Client: The site centres on an arginine projecting from a helix of the target, an ASCH domain-containing protein from Burkholderia. The binder is a nanobody.

The target sequence is: MSTQMCIDLPAVEPVVSTEIVLSLQDRAYELIKSGVKKLEFRKRWRSGPCIAYIYRSGSRKELSAYMKLGAPIYGSPQEIGRLAEQMLPGNGPAVEEYLMSTQGGYAIPIEEFREFPPFSLAELRVMGFHPPQYFFYLSNYPELQRALEVRRYG

The starting design is: QVQLQESGGGLVQPGGSLRLSCAASGFISSSAVMSWVRQAPGKGLEVVSDILRNGNYTYYADSVRGRFTISRDNAKNTLYLQMNSLKPEDTAVYYCAKLLFVGYEDYFDYRGPGTQVTVSS

This is the structural model for those sequences.
């Protein structure tokens, strides 16, 4: 579930951030890239902030970006619906209805978005990748994690 | 409830142009995302383009980027799709739609019969 946060060291402080991979449709991806979509909405979520690598599950079928996700805001459907309305007027009622089945849910701030040269699905499959149905923790896939670090920073 | 009526389709030769219109009766939220969605024969639905009413956001599928232009006239509650450099692959029924949820799961409210676009020589 949650990953262990980095322990501080005297002169060098490596920070171990929780990293996940999630799937998005192309339209949600483009809304995030444009800056229009500033919140992700989920019925269930983990605690705390994370780095989320984005697999584009639509026609692109590639892993091409990461986003920095802030601490999730938990609330009633009505409370989260109001946040959705603020973000994108007209969308509040749809988000509220979506969350009624769980009597609540999460608004997850999108604090940063960055693209990198994409991994195709064929490249990903060589590393044992399967597109996530919801999300998975990257720490469970160390080969993929190393490849993503090179692509993100190299 | 919003009612949508598409028009402007027809038969056109490759390289030709068409302009689709979507008339919306009733009030549309000033900030709603409106979309054009198409269904080619034997294929699933493809989102062609999105436009946000009161922001500078537009989206185009890769298959149409640079050839199609979405626009809207909020005073007339009308959505447009200018389609240039048409290809046989653009043959489809085109629907306009309102995007109702932007998040993990999206869905569209489309209530019109659509308009047929056929591109063939």
């Amino acid at each position: 579930m949650s990953t262990q946060m980095c322990i501080d060291l005297p002169a060098v402080e490596p920070v171990v951030s929780t990293e996940i991979v999630l799937s998005l449709q192309d339209r949600a991806y483009e809304l995030i890239k444009s800056g229009v979509k500033k919140l992700e909405f989920r019925k269930r979520w983990r605690s705390g902030p994370c780095i989320a690598y984005i697999y584009r599950s639509g026609s692109r079928k590639e892993l091409s970006a990461y986003m920095k996700l802030g601490a999730p805001i938990y609330g009633s459907p009505q409370e989260i619906g109001r946040l959705a309305e603020q973000m994108l007027p007209g969308n509040g009622p749809a988000v509220e209805e979506y969350l009624m089945s769980t009597q609540g849910g999460y608004a997850i701030p999108i604090e940063e978005f960055r693209e990198f040269p994409p991994f195709s699905l064929a490249e990903l499959r060589v590393m044992g990748f399967h597109p996530p149905q919801y999300f998975f923790y990257l720490s469970n896939y160390p080969e993929l994690q190393r490849a993503l670090e090179v692509r993100r920073y190299g | 409830q919003v009612q949508l009526q598409e028009s402007g389709g027809g038969l056109v030769q490759p390289g030709g142009s068409l302009r689709l219109s979507c008339a919306a009766s009733g009030f549309i939220s000033s900030s709603a995302v409106m979309s054009w969605v198409r269904q080619a024969p034997g294929k699933g639905l493809e989102v062609v383009s999105d436009i946000l009413r009161n922001g500078n956001y537009t989206y185009y599928a890769d298959s149409v980027r640079g050839r199609f232009t979405i626009s809207r006239d909020n005073a007339k509650n009308t959505l447009y799709l200018q389609m240039n450099s048409l290809k046989p692959e653009d043959t489809a029924v085109y629907y306009c739609a309102k995007l109702l949820f932007v998040g993990y799961e999206d869905y569209f409210d489309y209530r019109g019969p659509g308009t047929q676009v056929t591109v063939s020589s």

How do they meet?

Consultant: The structures and binding effects are computed, not measured, and may be mistaken. Numbering runs sequentially along each chain, without an antibody scheme. That arginine, target R27, forms salt bridges with binder D50 and D106, while binder V47, Y59, L99 and F108 surround it. In CDR2, Y57 rests against target L31, S34 and V36, and CDR3 reaches target E40 and N91.

Client: Taking that design as the incumbent, what do S31N, Y57M and F108M do?

Consultant: They are predicted to diminish binding. The mutant gives up the ring lying on target L31, S34 and V36 and another against R27, and it cannot be placed reliably. Lost aromatic packing is a plausible cause, though no substitution is isolated.

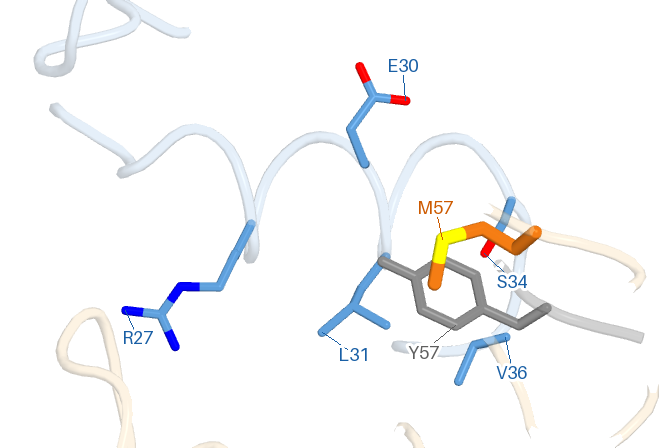
Y57M is shown near target R27, L31, S34 and V36, with the old side chain gray, the new one orange and target residues blue. The close-ups each come from a single predicted structure, whose polar contacts are dashed; the discussion ignores those that don't recur across predictions.

Client: What about A32G, D50Y and L99Q?

Consultant: This set is also predicted to diminish binding, and leaves the binding mode uncertain. Tyrosine cannot replace the charge that binder D50 offers target R27, and glutamine makes a nonpolar neighbour of that arginine polar. Either could unsettle its surroundings.

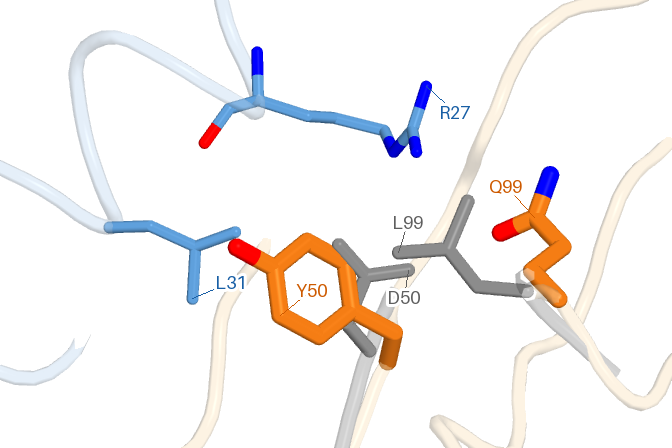
D50Y and L99Q appear near target R27 and L31, with the mutant laid onto the earlier design's pose.

Client: And S31V with Y57M and Y59K?

Consultant: The prediction is diminished binding, with no dependable placement. Both CDR2 tyrosines lose their rings. Binder Y59 lies against target R27 and E30, so a lysine there might suit the glutamate but repel the arginine.

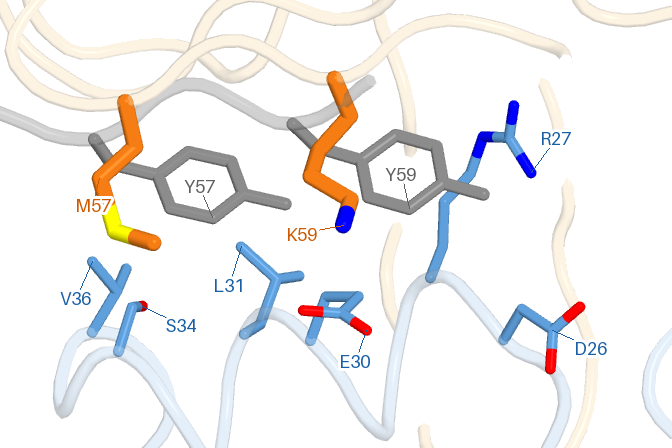
Y57M and Y59K are drawn with target D26, R27, E30, L31, S34 and V36.

Client: In CDR3, how do L99W, G103I and F108Q fare?

Consultant: Together they are predicted to diminish binding. Binder L99 and F108 both flank target R27, and G103 just grazes target K37 and E40. Tryptophan or isoleucine might crowd the interface, but the mutant's geometry is too uncertain to tell.

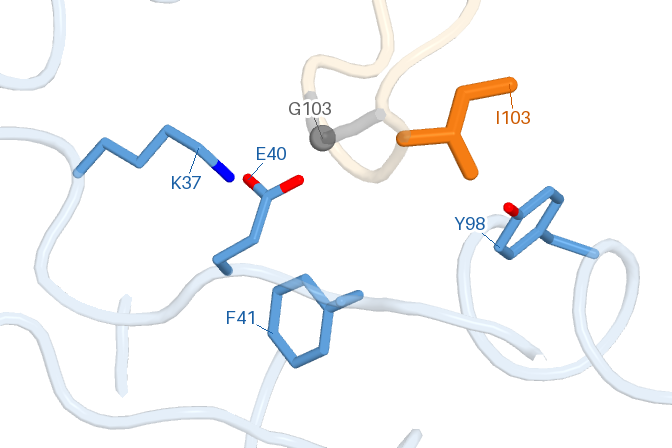
G103I is shown with target K37, E40, F41 and Y98.

Client: Suppose the pair is G103M and F108D?

Consultant: That is predicted to diminish binding too, again without a trustworthy pose. An acid near target R27 sounds attractive, but it costs the phenylalanine's contact. Both mutants replacing binder G103 lose ground, hinting that the loop needs glycine, though both also alter F108.

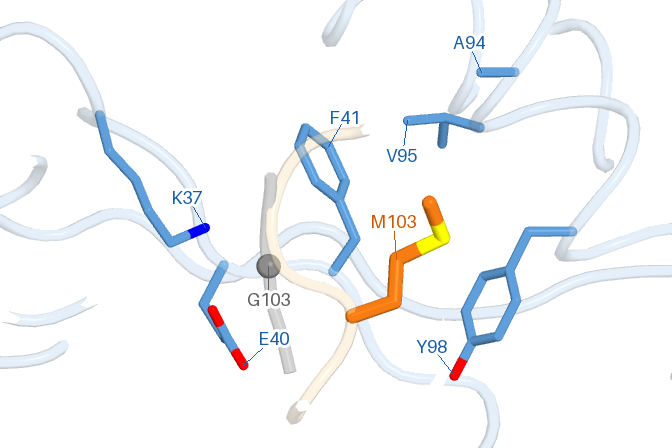
G103M is drawn among target K37, E40, F41, A94, V95 and Y98.

Client: What happens with D50E, L99Y and D106P?

Consultant: They are predicted to diminish binding, and no clear arrangement emerges. All the original residues meet target R27. Glutamate keeps its charge on a longer arm, tyrosine adds bulk, and proline removes a salt bridge partner, so several causes are possible.

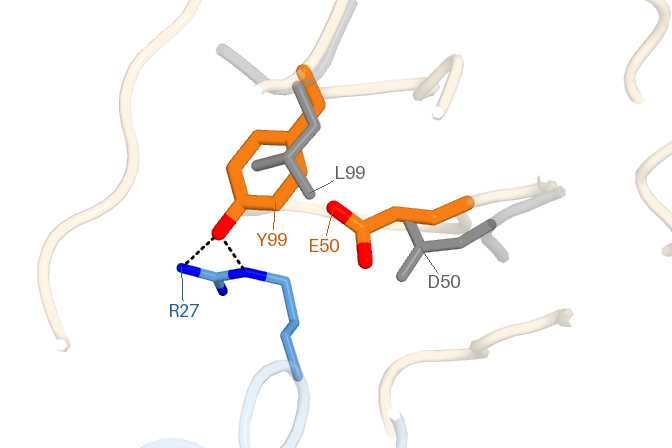
L99Y and D50E are shown beside target R27.

Client: And D106P alone?

Consultant: By itself, it is predicted to diminish binding. Binder D106 both leans on target R27 and pairs with its charge, whereas the proline mutant has no settled position. In this background, losing the charge or restricting the backbone appears costly.

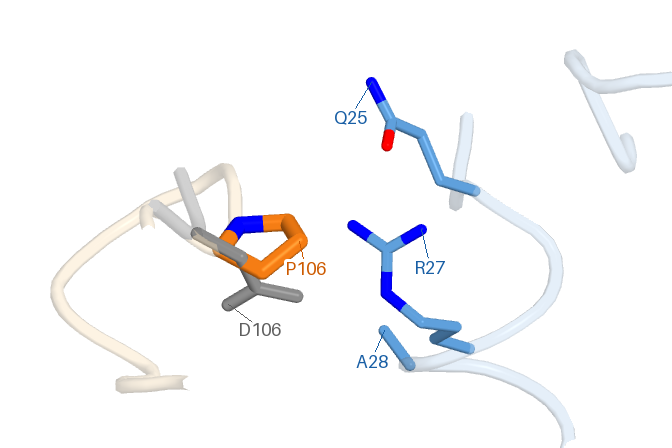
D106P is shown with target Q25, R27 and A28.

Client: What does S29W do in CDR1?

Consultant: It is predicted to diminish binding. Binder S29 makes no lasting contact with the target, and the mutant cannot be positioned with confidence, so the contacts do not explain this result.

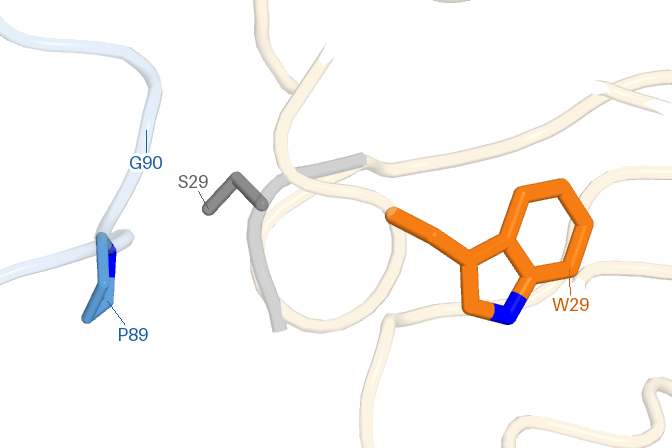
S29W appears near target P89 and G90, with the mutant superimposed on the earlier design's pose.

Client: How about Y59D, E105R and Y107R?

Consultant: These are predicted to diminish binding, so the starting design remains the incumbent. Binder E105 and Y107 only brush target Y98 and A94, respectively, while Y59 covers R27 and E30. Losing that ring may matter most, but there is no reliable new pose to check.

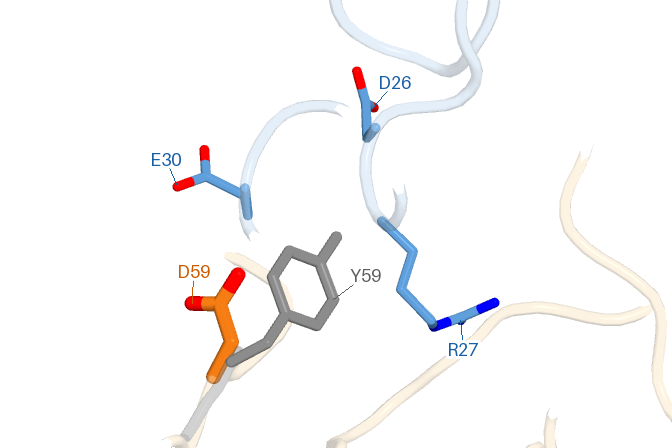
Y59D is drawn with target D26, R27 and E30.

Client: What comes of V33F and E105L?

Consultant: They are predicted to boost binding greatly, and this mutant becomes the incumbent. In CDR1, V33 scarcely reaches target L88, whereas phenylalanine spans target L31 and L88. Neighbouring binder A32 settles against target L88, G90 and N91, although binder V47 leaves R27. The new L105 has no steady partner. A ring filling the space between the leucines is therefore the likelier explanation, though it is not tested alone.

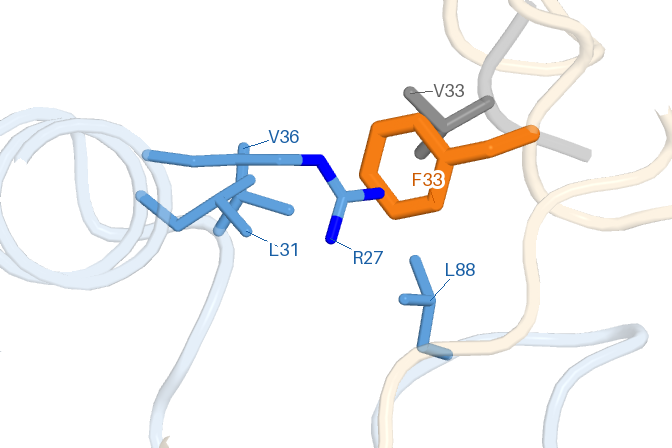
V33F is shown among target R27, L31, V36 and L88.

Client: From there, what about Y104S, L105E and D106P?

Consultant: Predicted binding is essentially unchanged, and the incumbent stays. Binder position 104 loses its backbone hydrogen bond to target E40 and its packing against R42 and Y134, while 106 loses the salt bridge to R27. The new residues make only glancing contacts, around target Q25. The contacts do not explain why this costs so little.

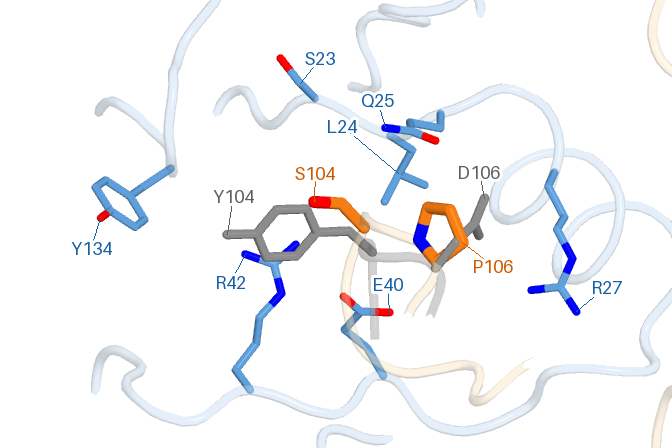
Y104S and D106P are drawn with target Q25, R27, E40, R42 and Y134.

Client: And Y104S paired with F101I?

Consultant: That pair is predicted to diminish binding. At binder 101, isoleucine keeps the contact with target L31 and the backbone bond to N91, but trades K37 for R27. Binder S104 keeps the backbone bond to target E40 and adds another hydrogen bond there, yet loses R42 and Y134. The polar gain may not repay the removal of both rings.

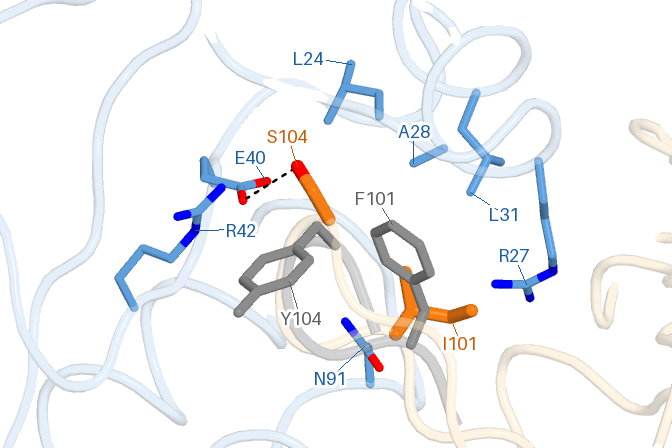
Y104S and F101I appear with target R27, L31, E40, R42 and N91.

Client: What do R53Y, Y59D and F101N give?

Consultant: They are predicted to diminish binding sharply, leaving no credible pose. In the incumbent, binder R53 rests on target P89, Y59 on R27 and E30, and F101 on L31 and K37. Small polar residues at 59 and 101 probably cover those surfaces poorly, though their separate effects are unknown.

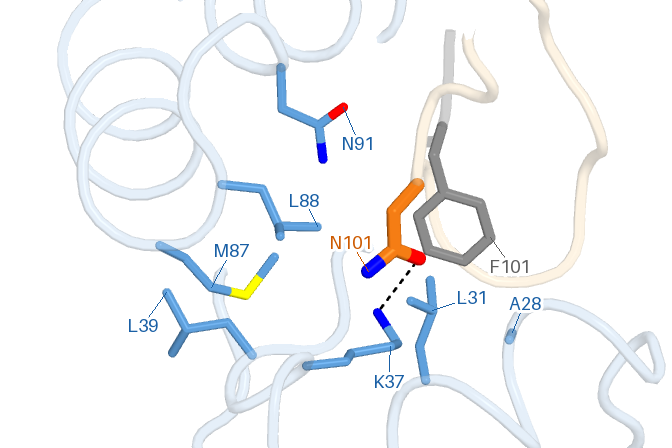
F101N is shown with target A28, L31, K37, L88 and N91.

Client: How does R53N with F101I and D106P compare?

Consultant: It is predicted to boost binding, and all three substitutions carry forward. Binder P106 exchanges the salt bridge for packing against target R27 and A28. I101 retains target L31 and the backbone bond to N91, while N53 only skims target P89 and G90. Binder F33 takes over target G90 and N91 as A32 loses its packing, and V47 returns to R27. Since D106P alone is unfavorable in the starting design, its value seems to depend on its neighbours.

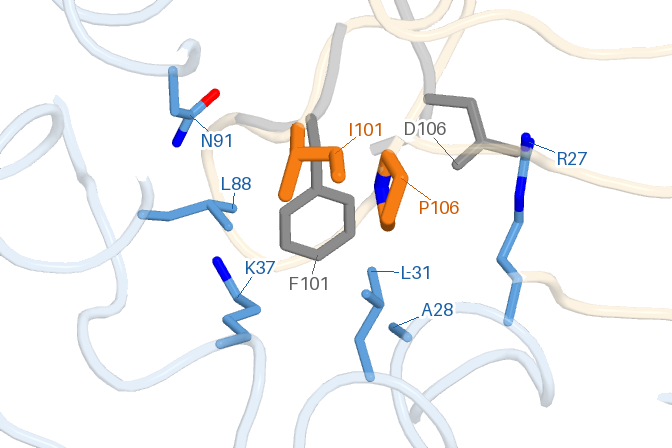
F101I and D106P are drawn with target R27, A28, L31, K37 and N91.

Client: What if Y57E accompanies the reversal P106D?

Consultant: That is predicted to diminish binding severely, and the complex becomes uncertain. The tyrosine against target L31, S34 and V36 goes, along with the proline against R27 and A28. Earlier incumbents tolerate D106, so suspicion falls on placing glutamate against a largely nonpolar patch.

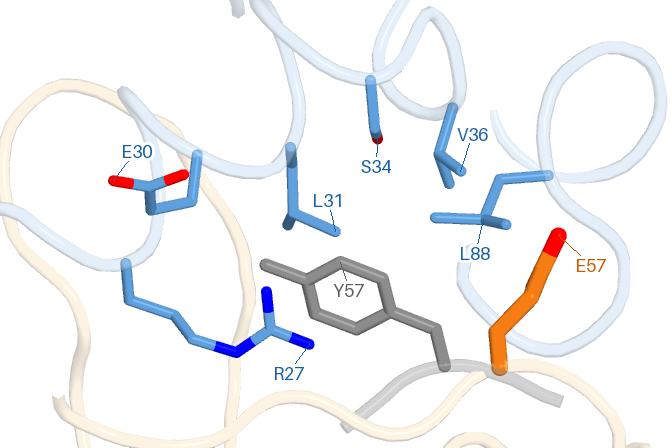
Y57E is shown near target E30, L31, S34 and V36.

Client: And L105E on its own?

Consultant: Restoring the original glutamate is predicted to boost binding, giving a new incumbent. Leucine has no stable contact, while glutamate lies against target Q25 and hydrogen bonds to its backbone, which a hydrocarbon side chain cannot do. Here the gain belongs to a single substitution.

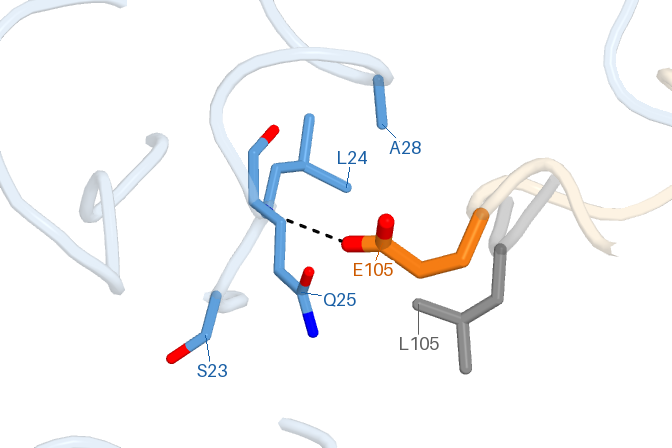
L105E is drawn with target S23, L24, Q25 and A28.

Client: What about Y104S with Y107R?

Consultant: The pair is predicted to boost binding, and both are kept. Binder S104 preserves the backbone bond to target E40 while shedding the ring's packing against L24, E40 and R42. Position 107 still only grazes target Y98, and now R27 too. Elsewhere, binder Y57 gains a hydrogen bond to the backbone of target L31. The interface may seat better overall, but serine cannot take the credit, given its mixed results with other partners.

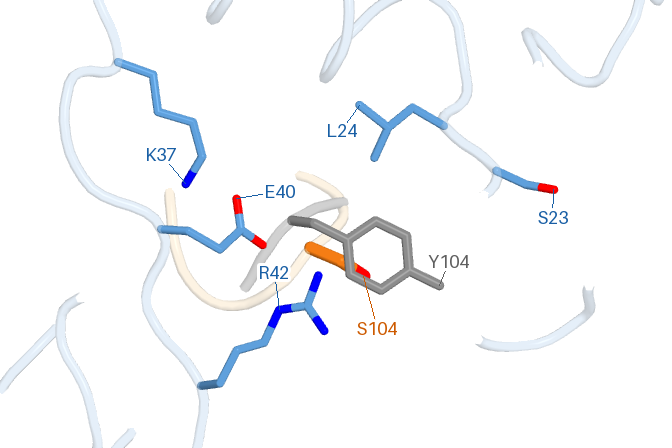
Y104S is shown with target S23, L24, K37, E40 and R42.

Client: How do S31E, S104Y and P106R turn out?

Consultant: They are predicted to diminish binding substantially, so the incumbent stands. Binder P106 nestles against target R27, A28 and L31, with a backbone hydrogen bond to R27, whereas arginine merely brushes Q25. Y104 regains target L24 and R42 but loses the bond to E40, and binder position 31 stays peripheral near target G90. Binder E105 also loses Q25, and L52 loses V36. A long, positive residue beside the target's arginine may displace the loop.

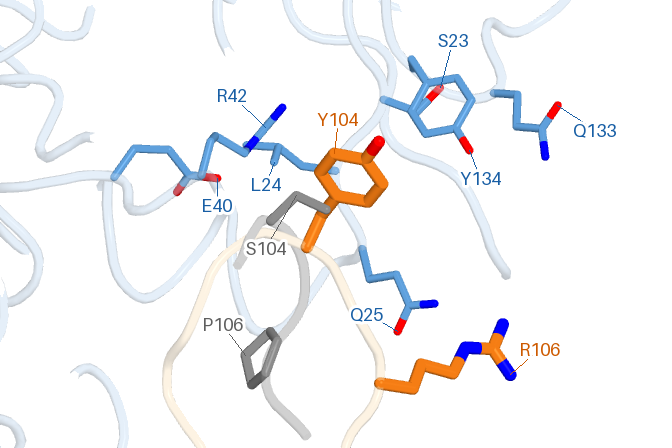
S104Y and P106R appear with target L24, Q25, E40, R42 and Y134.

Client: Which design is best overall?

Consultant: The one carrying V33F, R53N, F101I, Y104S, D106P and Y107R. Together they are predicted to boost binding greatly over the start, with a confidently modelled interface.

Its sequence is: QVQLQESGGGLVQPGGSLRLSCAASGFISSSAFMSWVRQAPGKGLEVVSDILNNGNYTYYADSVRGRFTISRDNAKNTLYLQMNSLKPEDTAVYYCAKLLIVGSEPRFDYRGPGTQVTVSS

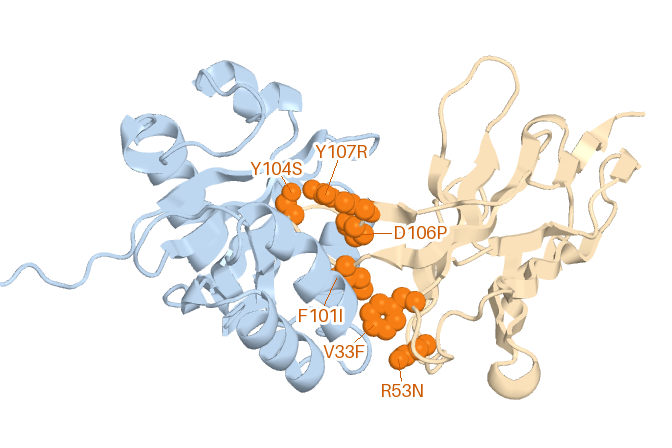
The whole final complex shows the target in pale blue and the binder in pale orange, with side chains that differ from the start as orange spheres.

Client: So what does this target want from a binder?

Consultant: The predictions favor enclosing target R27 with an acid at binder 50 and packing from V47, Y59 and, given suitable neighbours, P106. They favor nonpolar cover nearby: phenylalanine at 33 against target L88, tyrosine at 57 over target L31 and V36, and isoleucine or phenylalanine at 101.

In CDR3, they favor glutamate at 105 for the backbone of target Q25. In the final model, binder V102 lies against target A94, V95 and Y98, while G103 and S104 use their backbones to bond with target F41 and E40, so a large side chain at 104 seems optional.

They disfavor tryptophan at 29 and, on evidence from combined substitutions only, replacing D50, L99, G103 or F108, removing the tyrosines at 57 and 59, making 101 polar, or putting arginine at 106.